Student: Which surface of the target, the ribonuclease VapC from a Gemmatimonadota bacterium, does this minibinder cover? Here are the sequences.

Target: MPAPLFVDTSAWVALVHARDQRHDRARRTWSALTRARREVVTTSFILAECHGLLARRLGVEAGVVFLDAFATARDRRIVWVDEDVTNAAVDRWLRRYRDRILSLTDAVSFEVMQREGLQDAFAFDEDFERVGFTVV

Starting binder: MKAEEFVKKVIEEGDGKGKSLLKFLKKASPEEAKNFFFLLFPEEGEKLFEEYESLPPEEKEEFKKIVEEFEK

Modelled complex:
Amino acid sequence: MPAPLFVDTSAWVALVHARDQRHDRARRTWSALTRARREVVTTSFILAECHGLLARRLGVEAGVVFLDAFATARDRRIVWVDEDVTNAAVDRWLRRYRDRILSLTDAVSFEVMQREGLQDAFAFDEDFERVGFTVV
Amino acid sequence: MKAEEFVKKVIEEGDGKGKSLLKFLKKASPEEAKNFFFLLFPEEGEKLFEEYESLPPEEKEEFKKIVEEFEK
Repeated sequence: MPAPLFVDTSAWVALVHARDQRHDRARRTWSALTRARREVVTTSFILAECHGLLARRLGVEAGVVFLDAFATARDRRIVWVDEDVTNAAVDRWLRRYRDRILSLTDAVSFEVMQREGLQDAFAFDEDFERVGFTVV
Repeated sequence: MKAEEFVKKVIEEGDGKGKSLLKFLKKASPEEAKNFFFLLFPEEGEKLFEEYESLPPEEKEEFKKIVEEFEK
């Protein structure tokens, strides 16, 4: 059974936003994950980011459908980010990588992946590879 | 398929969470609809999208009326 796959904001948006440049690639990857029944992991910060982007771009209902998709699928797990993870993300990732602009959301993603031993990310953000994760 | 049957099917498949998708579908392009069926229903989404697209025009109009009554 394959290890869970971490899914970033860029991948979620590419998957559902038809005009995103990476839409076709995102759809192919998603189809393969579904056939393999691979568990996906994301964070509460990513959910908030995705909701805001989708609501603005596709309307209020699109944002809500995105959130509902985690209530109906058993292979999708949310890591609910707390103060401890956030503080560690700031110290280990944001303070360390001074020559690029990492968002707090990315730093939290890297911290969660490290804590849970996740190597694979579904992302179109090059920073995942730059800090040492494998992008699928 | 009748609009009422389709609406009930989506609500049942989503364990009640399908209502948000039904509301979105009123104004979604076919491409947007397909993407969100796949998102909400990883296994059944393609089939549900095809059933939705196959609704005759009069049933699609009835679908919109049914969903508008949901929203109160």

Tutor: It covers a mostly helical face. The binder's second helix lies along the target's Glu61 to Thr72, while its third reaches nonpolar residues such as the target's Trp12, Val16 and Phe66. Every structure and effect here is computed, with nothing measured in a lab.

Student: Each trial edits the binder, building on the current lead. Is p.Ser20Val predicted to give the target a stronger partner than the starting design?

Tutor: No, a far weaker one. Ser20, in the second helix, touches the target's Val64 and Val65 and hydrogen-bonds to Asp68. Valine rests against Val65 and Asp68 but has no hydroxyl, so losing that bond is a likely cost.

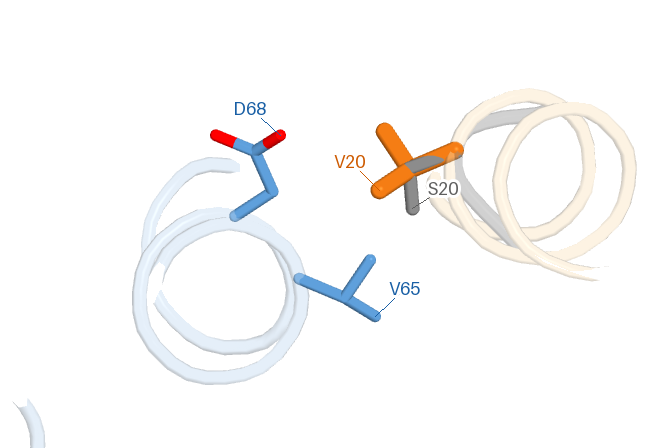
The p.Ser20Val edit by Val65 and Asp68, with the old binder overlaid on the new pose: old side chain gray, new orange, target residues blue. Each close-up shows one of several predicted models, with close polar atoms joined by dashes; some don't hold up in repeat predictions, and the text doesn't count them.

Student: Is predicted binding better after p.Leu39Lys?

Tutor: It's far worse. Leu39, in the third helix, nestles among the target's Trp12, Val16, Phe66 and Ala69. With lysine the binder has no reliable placement, probably because this greasy pocket accommodates a charge poorly.

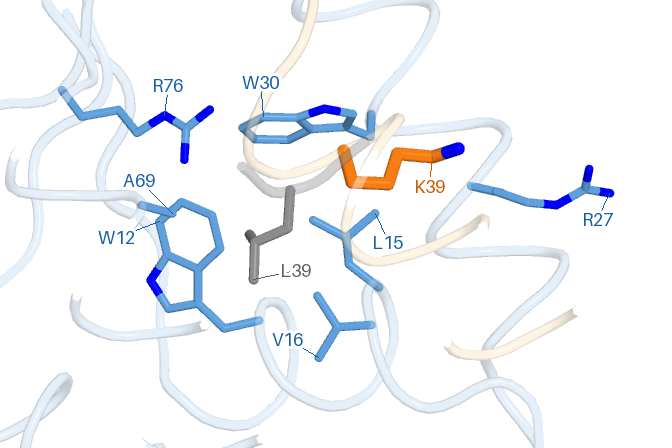
The p.Leu39Lys edit with the target's Trp12, Val16 and Ala69.

Student: Would you class p.Phe24Tyr as affinity-enhancing, affinity-reducing or neutral?

Tutor: Affinity-reducing, by prediction. Both rings lie against the target's Glu61 and Ala62, so the contacts don't explain the drop.

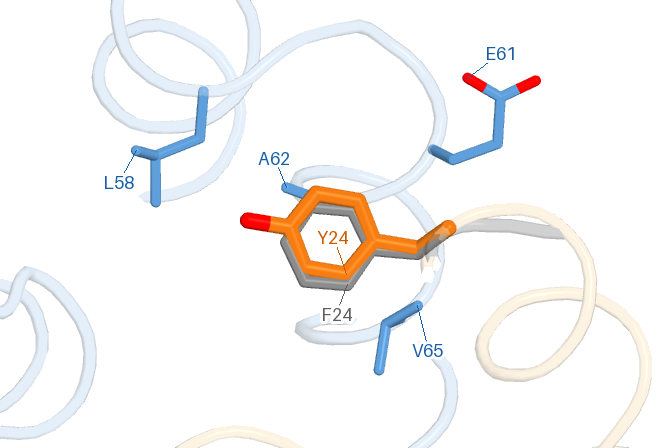
The p.Phe24Tyr edit with the target's Glu61 and Ala62.

Student: Does p.Leu21Gln make a stronger partner?

Tutor: A much weaker one is predicted. Leu21 covers the target's Val65, which glutamine only grazes, and the binder's Lys17 and Ser20 lose contacts too. A polar amide seems a poor cover for valine.

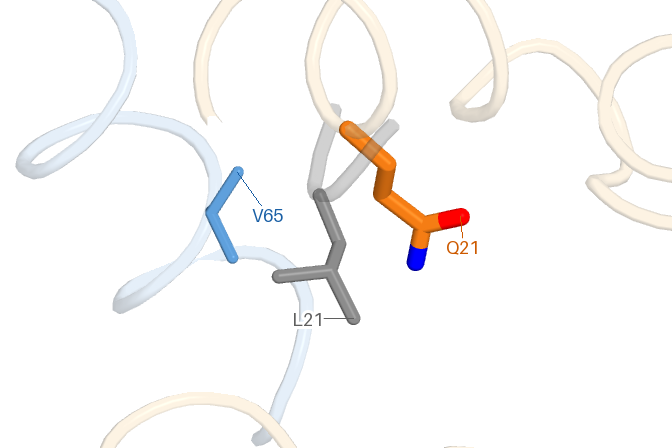
The p.Leu21Gln edit with the target's Val65.

Student: Is binding better with p.Glu32Tyr and p.Phe36Tyr together?

Tutor: No, it's predicted to be far worse. Glu32 only brushes the target's Leu58, whereas Tyr32 spreads over His17, Ala18, Arg19 and Leu58. Phe36 sits among the target's Val16, Leu58, Ala62 and Val65; Tyr36 trades Leu58 for Phe66 and hydrogen-bonds to the Ala62 backbone. A hydroxyl may be costly in that nonpolar spot, but either edit could be responsible.

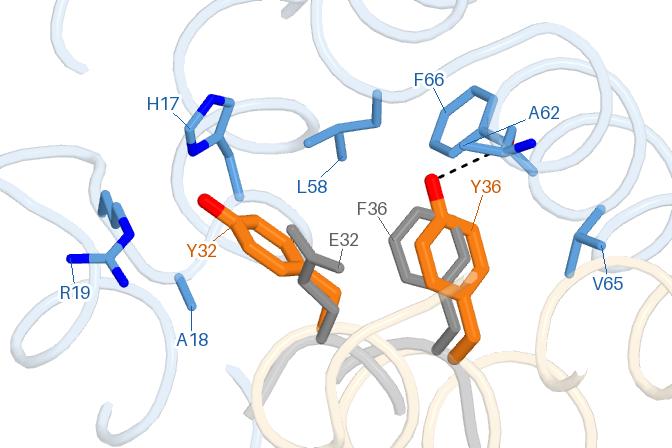
The p.Glu32Tyr and p.Phe36Tyr edits with the target's Ala18, Leu58 and Ala62.

Student: How would you classify p.Leu40Ile?

Tutor: As affinity-reducing in the prediction. Leu40 lies against the target's Asp68, Ala69 and Thr72, with a backbone hydrogen bond to Thr72. Isoleucine touches Val65 and Ala69 instead. Its branching near the backbone may fit this site less well.

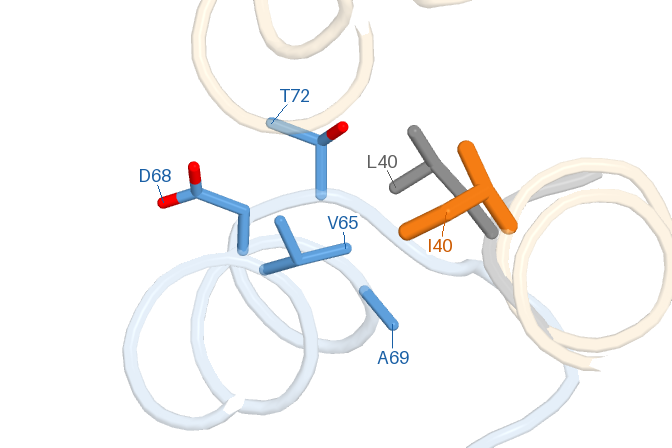
The p.Leu40Ile edit with the target's Val65, Asp68, Ala69 and Thr72.

Student: Do p.Leu40Met and p.Lys60Arg give the target a stronger partner?

Tutor: Yes, a stronger one is predicted, and this becomes the current lead. Met40 keeps leucine's packing on the target's Asp68 and Ala69, though not its hold on Thr72. Position 60, in the fifth helix, makes no lasting target contact with either side chain. Flexible methionine may settle in more easily, but the edits aren't tested apart.

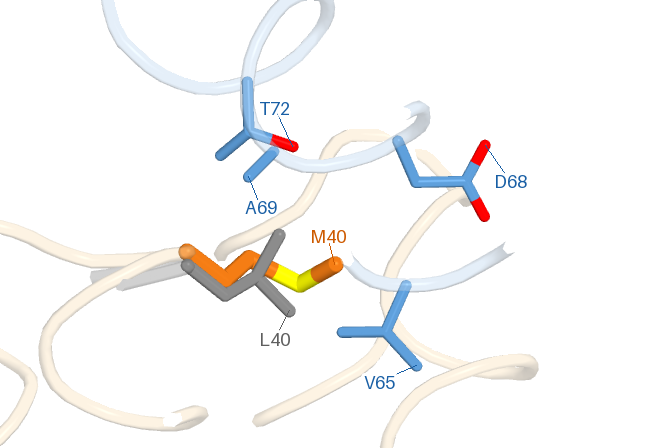
The p.Leu40Met edit with the target's Asp68, Ala69 and Thr72.

Student: Is binding better after p.Lys34Arg with p.Phe36Trp?

Tutor: It's worse, as modelled. Lys34 sits near the target's similarly charged Arg27, while Arg34 has no stable contact. Trp36 gains the target's Phe66 and a hydrogen bond to the Val16 backbone, but gives up Leu58, and the binder's Asn35 loses its own bond to Val16. The larger ring may displace its neighbour, though the pairing leaves that uncertain.

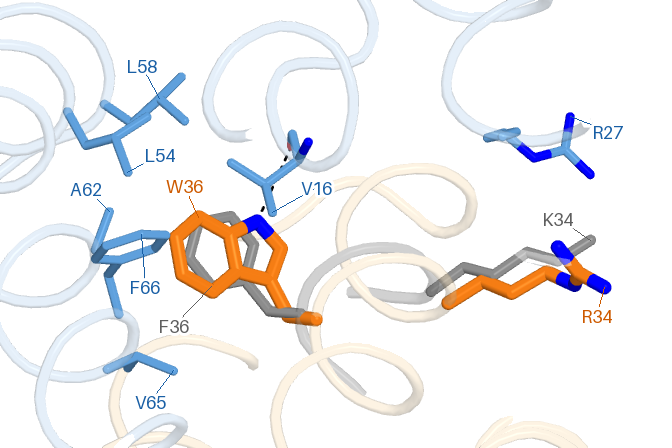
The p.Lys34Arg and p.Phe36Trp edits with the target's Val16, Arg27 and Phe66.

Student: Which class does p.Lys23Arg fall into?

Tutor: Predicted neutral, so the current lead stays. Lys23 leans on the target's Glu61, and arginine adds a salt bridge to it. Such pairs often gain little when water competes for both charges, which may apply here.

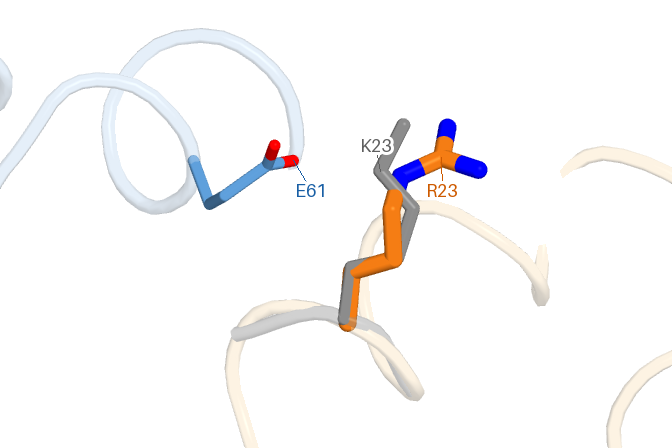
The p.Lys23Arg edit with the target's Glu61.

Student: Could you check whether p.Glu32Asp makes a stronger partner?

Tutor: It does in the prediction, and it becomes the current lead. Where glutamate hardly reaches the target's Leu58, aspartate packs against it and hydrogen-bonds to the backbone of Ala18. The shorter chain seems to put the same charge in a better place.

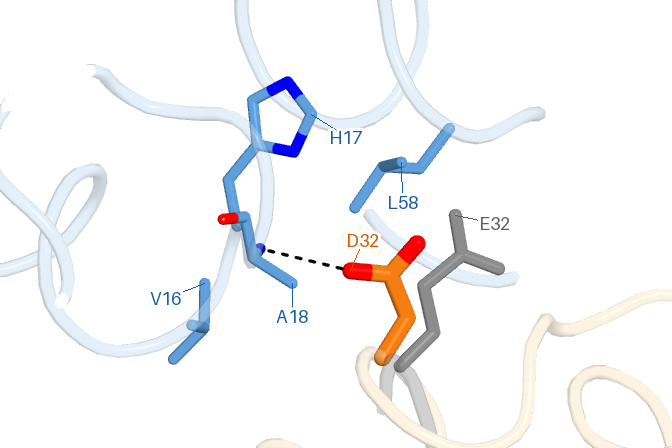
The p.Glu32Asp edit with the target's Ala18 and Leu58.

Student: On this current lead, is binding better after p.Ser20Val?

Tutor: No, it's predicted to be worse. Valine touches the target's Glu61, Val64 and Val65, but serine's hydrogen bond to Asp68 goes again. In both backgrounds, nonpolar packing appears not to replace it.

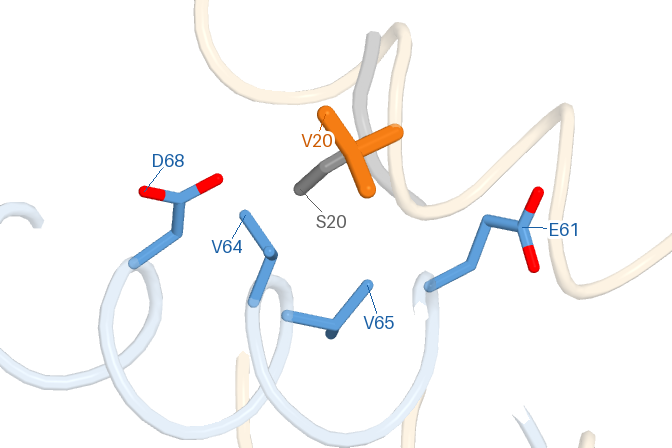
The p.Ser20Val edit with the target's Glu61, Val64, Val65 and Asp68.

Student: How do you class p.Phe24Ile with p.Leu39Trp?

Tutor: Strongly affinity-reducing, by prediction. Ile24 keeps the target's Glu61 and Ala62 but loses Val65, which Phe24 reaches in the current lead. Trp39 retains leucine's contacts and adds the target's Leu15, Phe70 and Arg76, yet the binder's Leu21 and Asp32 lose theirs. An overfilled pocket might lever the binder away, though isoleucine could share the blame.

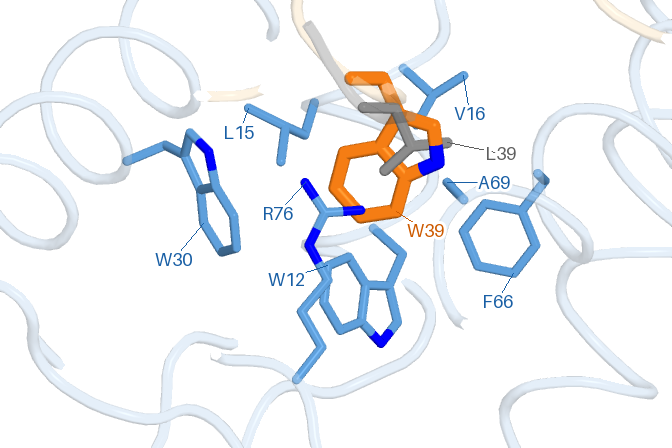
The p.Leu39Trp edit with the target's Trp12, Leu15, Phe66 and Arg76.

Student: Does the target get a stronger partner from p.Phe41Val?

Tutor: A far weaker one is expected. Both side chains touch the target's Thr72 from the loop after the third helix. Elsewhere, the binder's Ser20 and Met40 lose the target's Asp68, so the ring may help hold them in position.

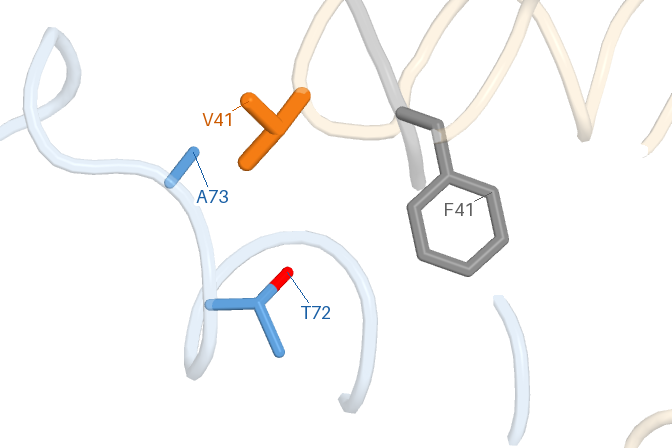
The p.Phe41Val edit with the target's Thr72 and Ala73.

Student: Is binding better after p.Asp32Gly and p.Met40Asp?

Tutor: The prediction is far worse. Glycine gives up aspartate's hold on the target's Ala18 and Leu58. Asp40 swaps methionine's packing around the target's Ala69 for a salt bridge to Arg76, and the binder shifts, its Ser20 and Leu21 leaving the target's Val65. Both edits remove contacts, so either could be costly.

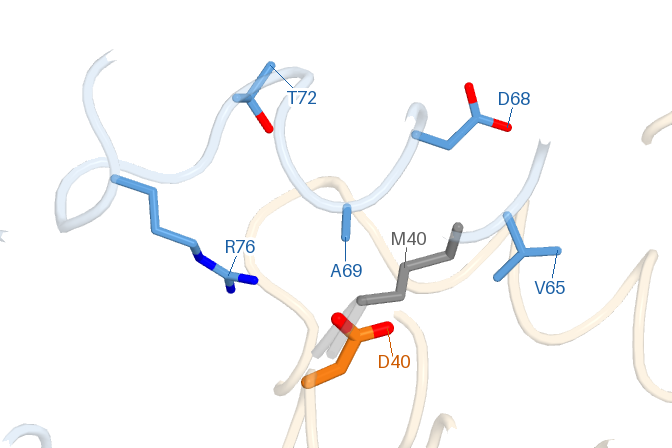
The p.Met40Asp edit with the target's Asp68, Ala69, Thr72 and Arg76.

Student: Classify p.Leu39Ala with p.Pro42Lys.

Tutor: Predicted to be strongly affinity-reducing. Ala39 keeps the backbone hydrogen bond to the target's Arg76 but touches just Leu15, abandoning leucine's pocket. In the loop, Pro42 rests on the target's Ala73 and Asp75; lysine forms a salt bridge with Asp75 but approaches the positive Arg76. The emptied pocket is a plausible cause, though it isn't isolated.

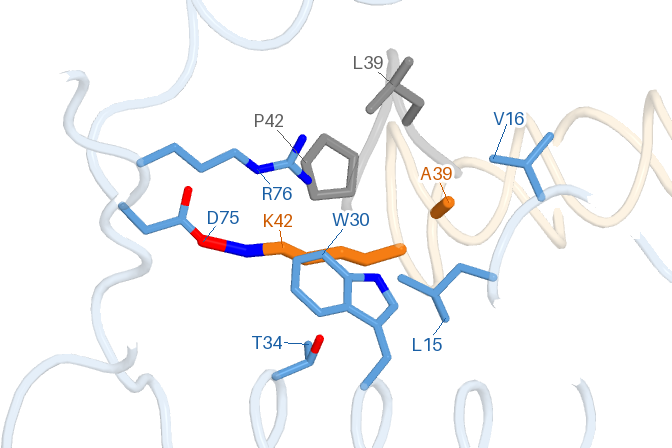
The p.Leu39Ala and p.Pro42Lys edits by the target's Leu15, Asp75 and Arg76, with the old binder overlaid on the new pose.

Student: Do p.Lys17Tyr and p.Phe38Leu make a stronger partner?

Tutor: Yes, according to the prediction, and both enter the current lead. Tyr17 keeps lysine's contacts with the target's Asp68 and Ala71 and adds Thr72, to which the binder's Met40 now makes a backbone hydrogen bond. Phe38 leans on the target's Arg27, while Leu38 only skims Arg27 and Arg76. The broad tyrosine ring may suit that helix face, but the credit belongs to the pair.

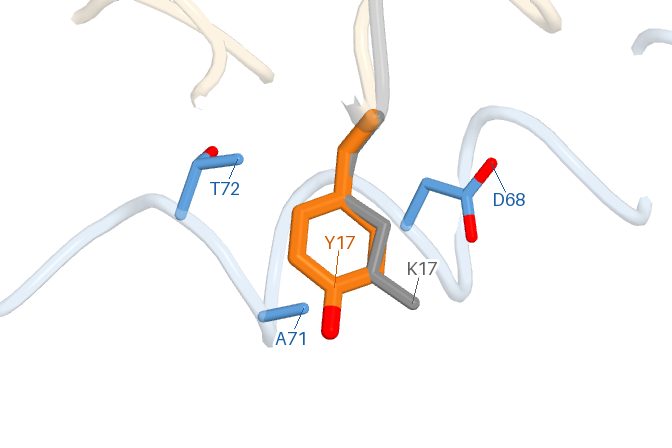
The p.Lys17Tyr edit with the target's Asp68, Ala71 and Thr72.

Student: Is binding better after p.Pro42Trp?

Tutor: It's predicted to be worse. Proline touches the target's Ala73, whereas tryptophan reaches Trp30, Thr34, Asp75 and Arg76. Meanwhile, the binder's Asn35 and Met40 lose their hydrogen bonds to the target's Val16 and Thr72. Compact, rigid proline may help keep this stretch aligned.

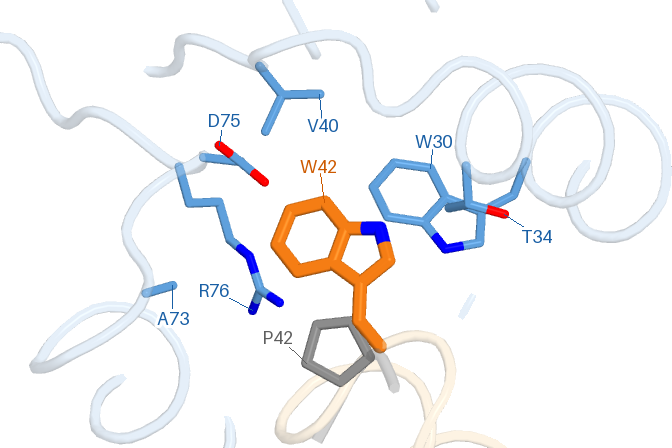
The p.Pro42Trp edit with the target's Trp30, Thr34, Asp75 and Arg76.

Student: What class is p.Leu39Glu?

Tutor: Strongly affinity-reducing, as computed. Leucine's fit against the target's Trp12, Val16, Phe66 and Ala69 gives way to no dependable binding arrangement. Taken with lysine, this suggests the pocket resists charge of either sign.

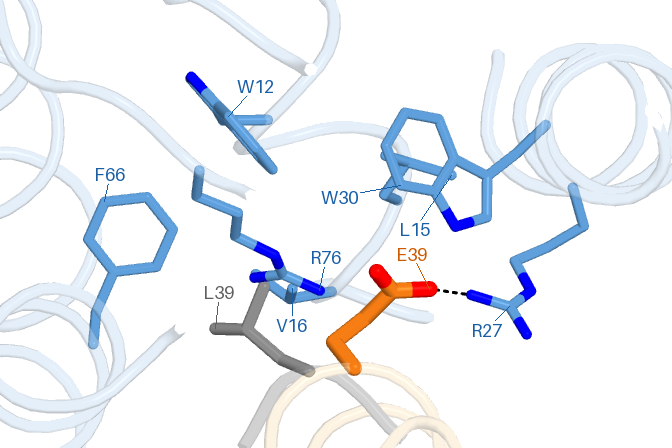
The p.Leu39Glu edit with the target's Trp12, Val16 and Phe66.

Student: Do p.Asn35Met and p.Leu39Met give the target a stronger partner?

Tutor: No, a weaker one is predicted. Asn35 hydrogen-bonds to the target's His23 and Val16 backbone; Met35 packs there, and on Leu15 and Arg27, without those bonds. Met39 keeps leucine's contacts and adds packing on the target's Arg76. The missing bonds look the likelier cause, but neither edit is tested alone.

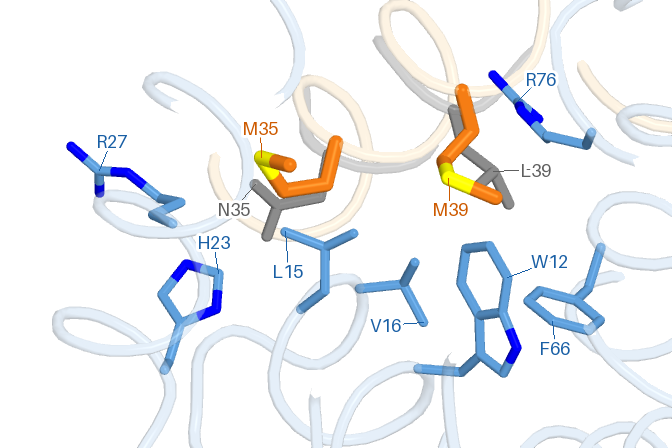
The p.Asn35Met and p.Leu39Met edits with the target's Trp12, Val16 and His23.

Student: Which design comes out best overall?

Tutor: The one carrying p.Lys17Tyr, p.Glu32Asp, p.Phe38Leu, p.Leu40Met and p.Lys60Arg. It is predicted to bind far better than the start, with a confidently modelled interface.

Final binder: MKAEEFVKKVIEEGDGYGKSLLKFLKKASPEDAKNFFLLMFPEEGEKLFEEYESLPPEEREEFKKIVEEFEK

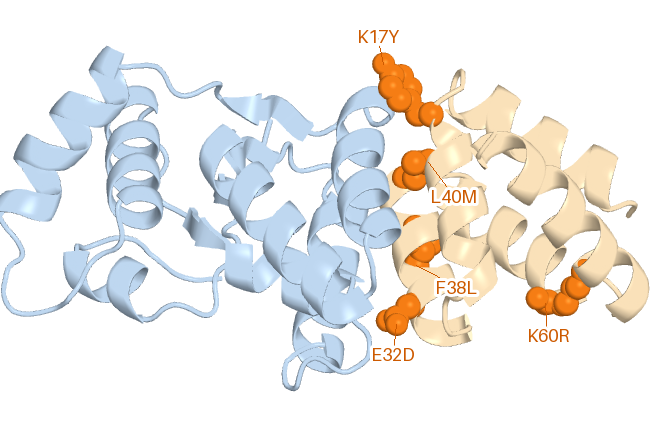
The whole final complex, target pale blue and binder pale orange, with side chains that differ from the start as orange spheres.

Student: So what does this target want from a binder?

Tutor: The predictions favor a nonpolar centre of well-matched size: Leu39 in the pocket by the target's Trp12 and Phe66, Phe36 beside it, and Leu21 and Phe24 over the target's Val65. Around it they favor short hydrogen-bonding side chains: Ser20 to the target's Asp68, Asp32 to its Ala18 backbone and, less certainly, Asn35 to its Val16 and His23. Binder residues Met40 and Tyr17 appear to suit the target's Asp68 to Thr72 stretch, though each arrives with a companion edit, and Phe41 and Pro42 seem worth keeping in the loop.

They disfavor charge at binder position 39, a polar amide at 21, tyrosine at 24, valine at 20 or 41, and isoleucine at 40. They also caution against adding bulk just to touch more of the target, since each design with a new tryptophan gains contacts there, loses hydrogen bonds elsewhere and is predicted to bind less well.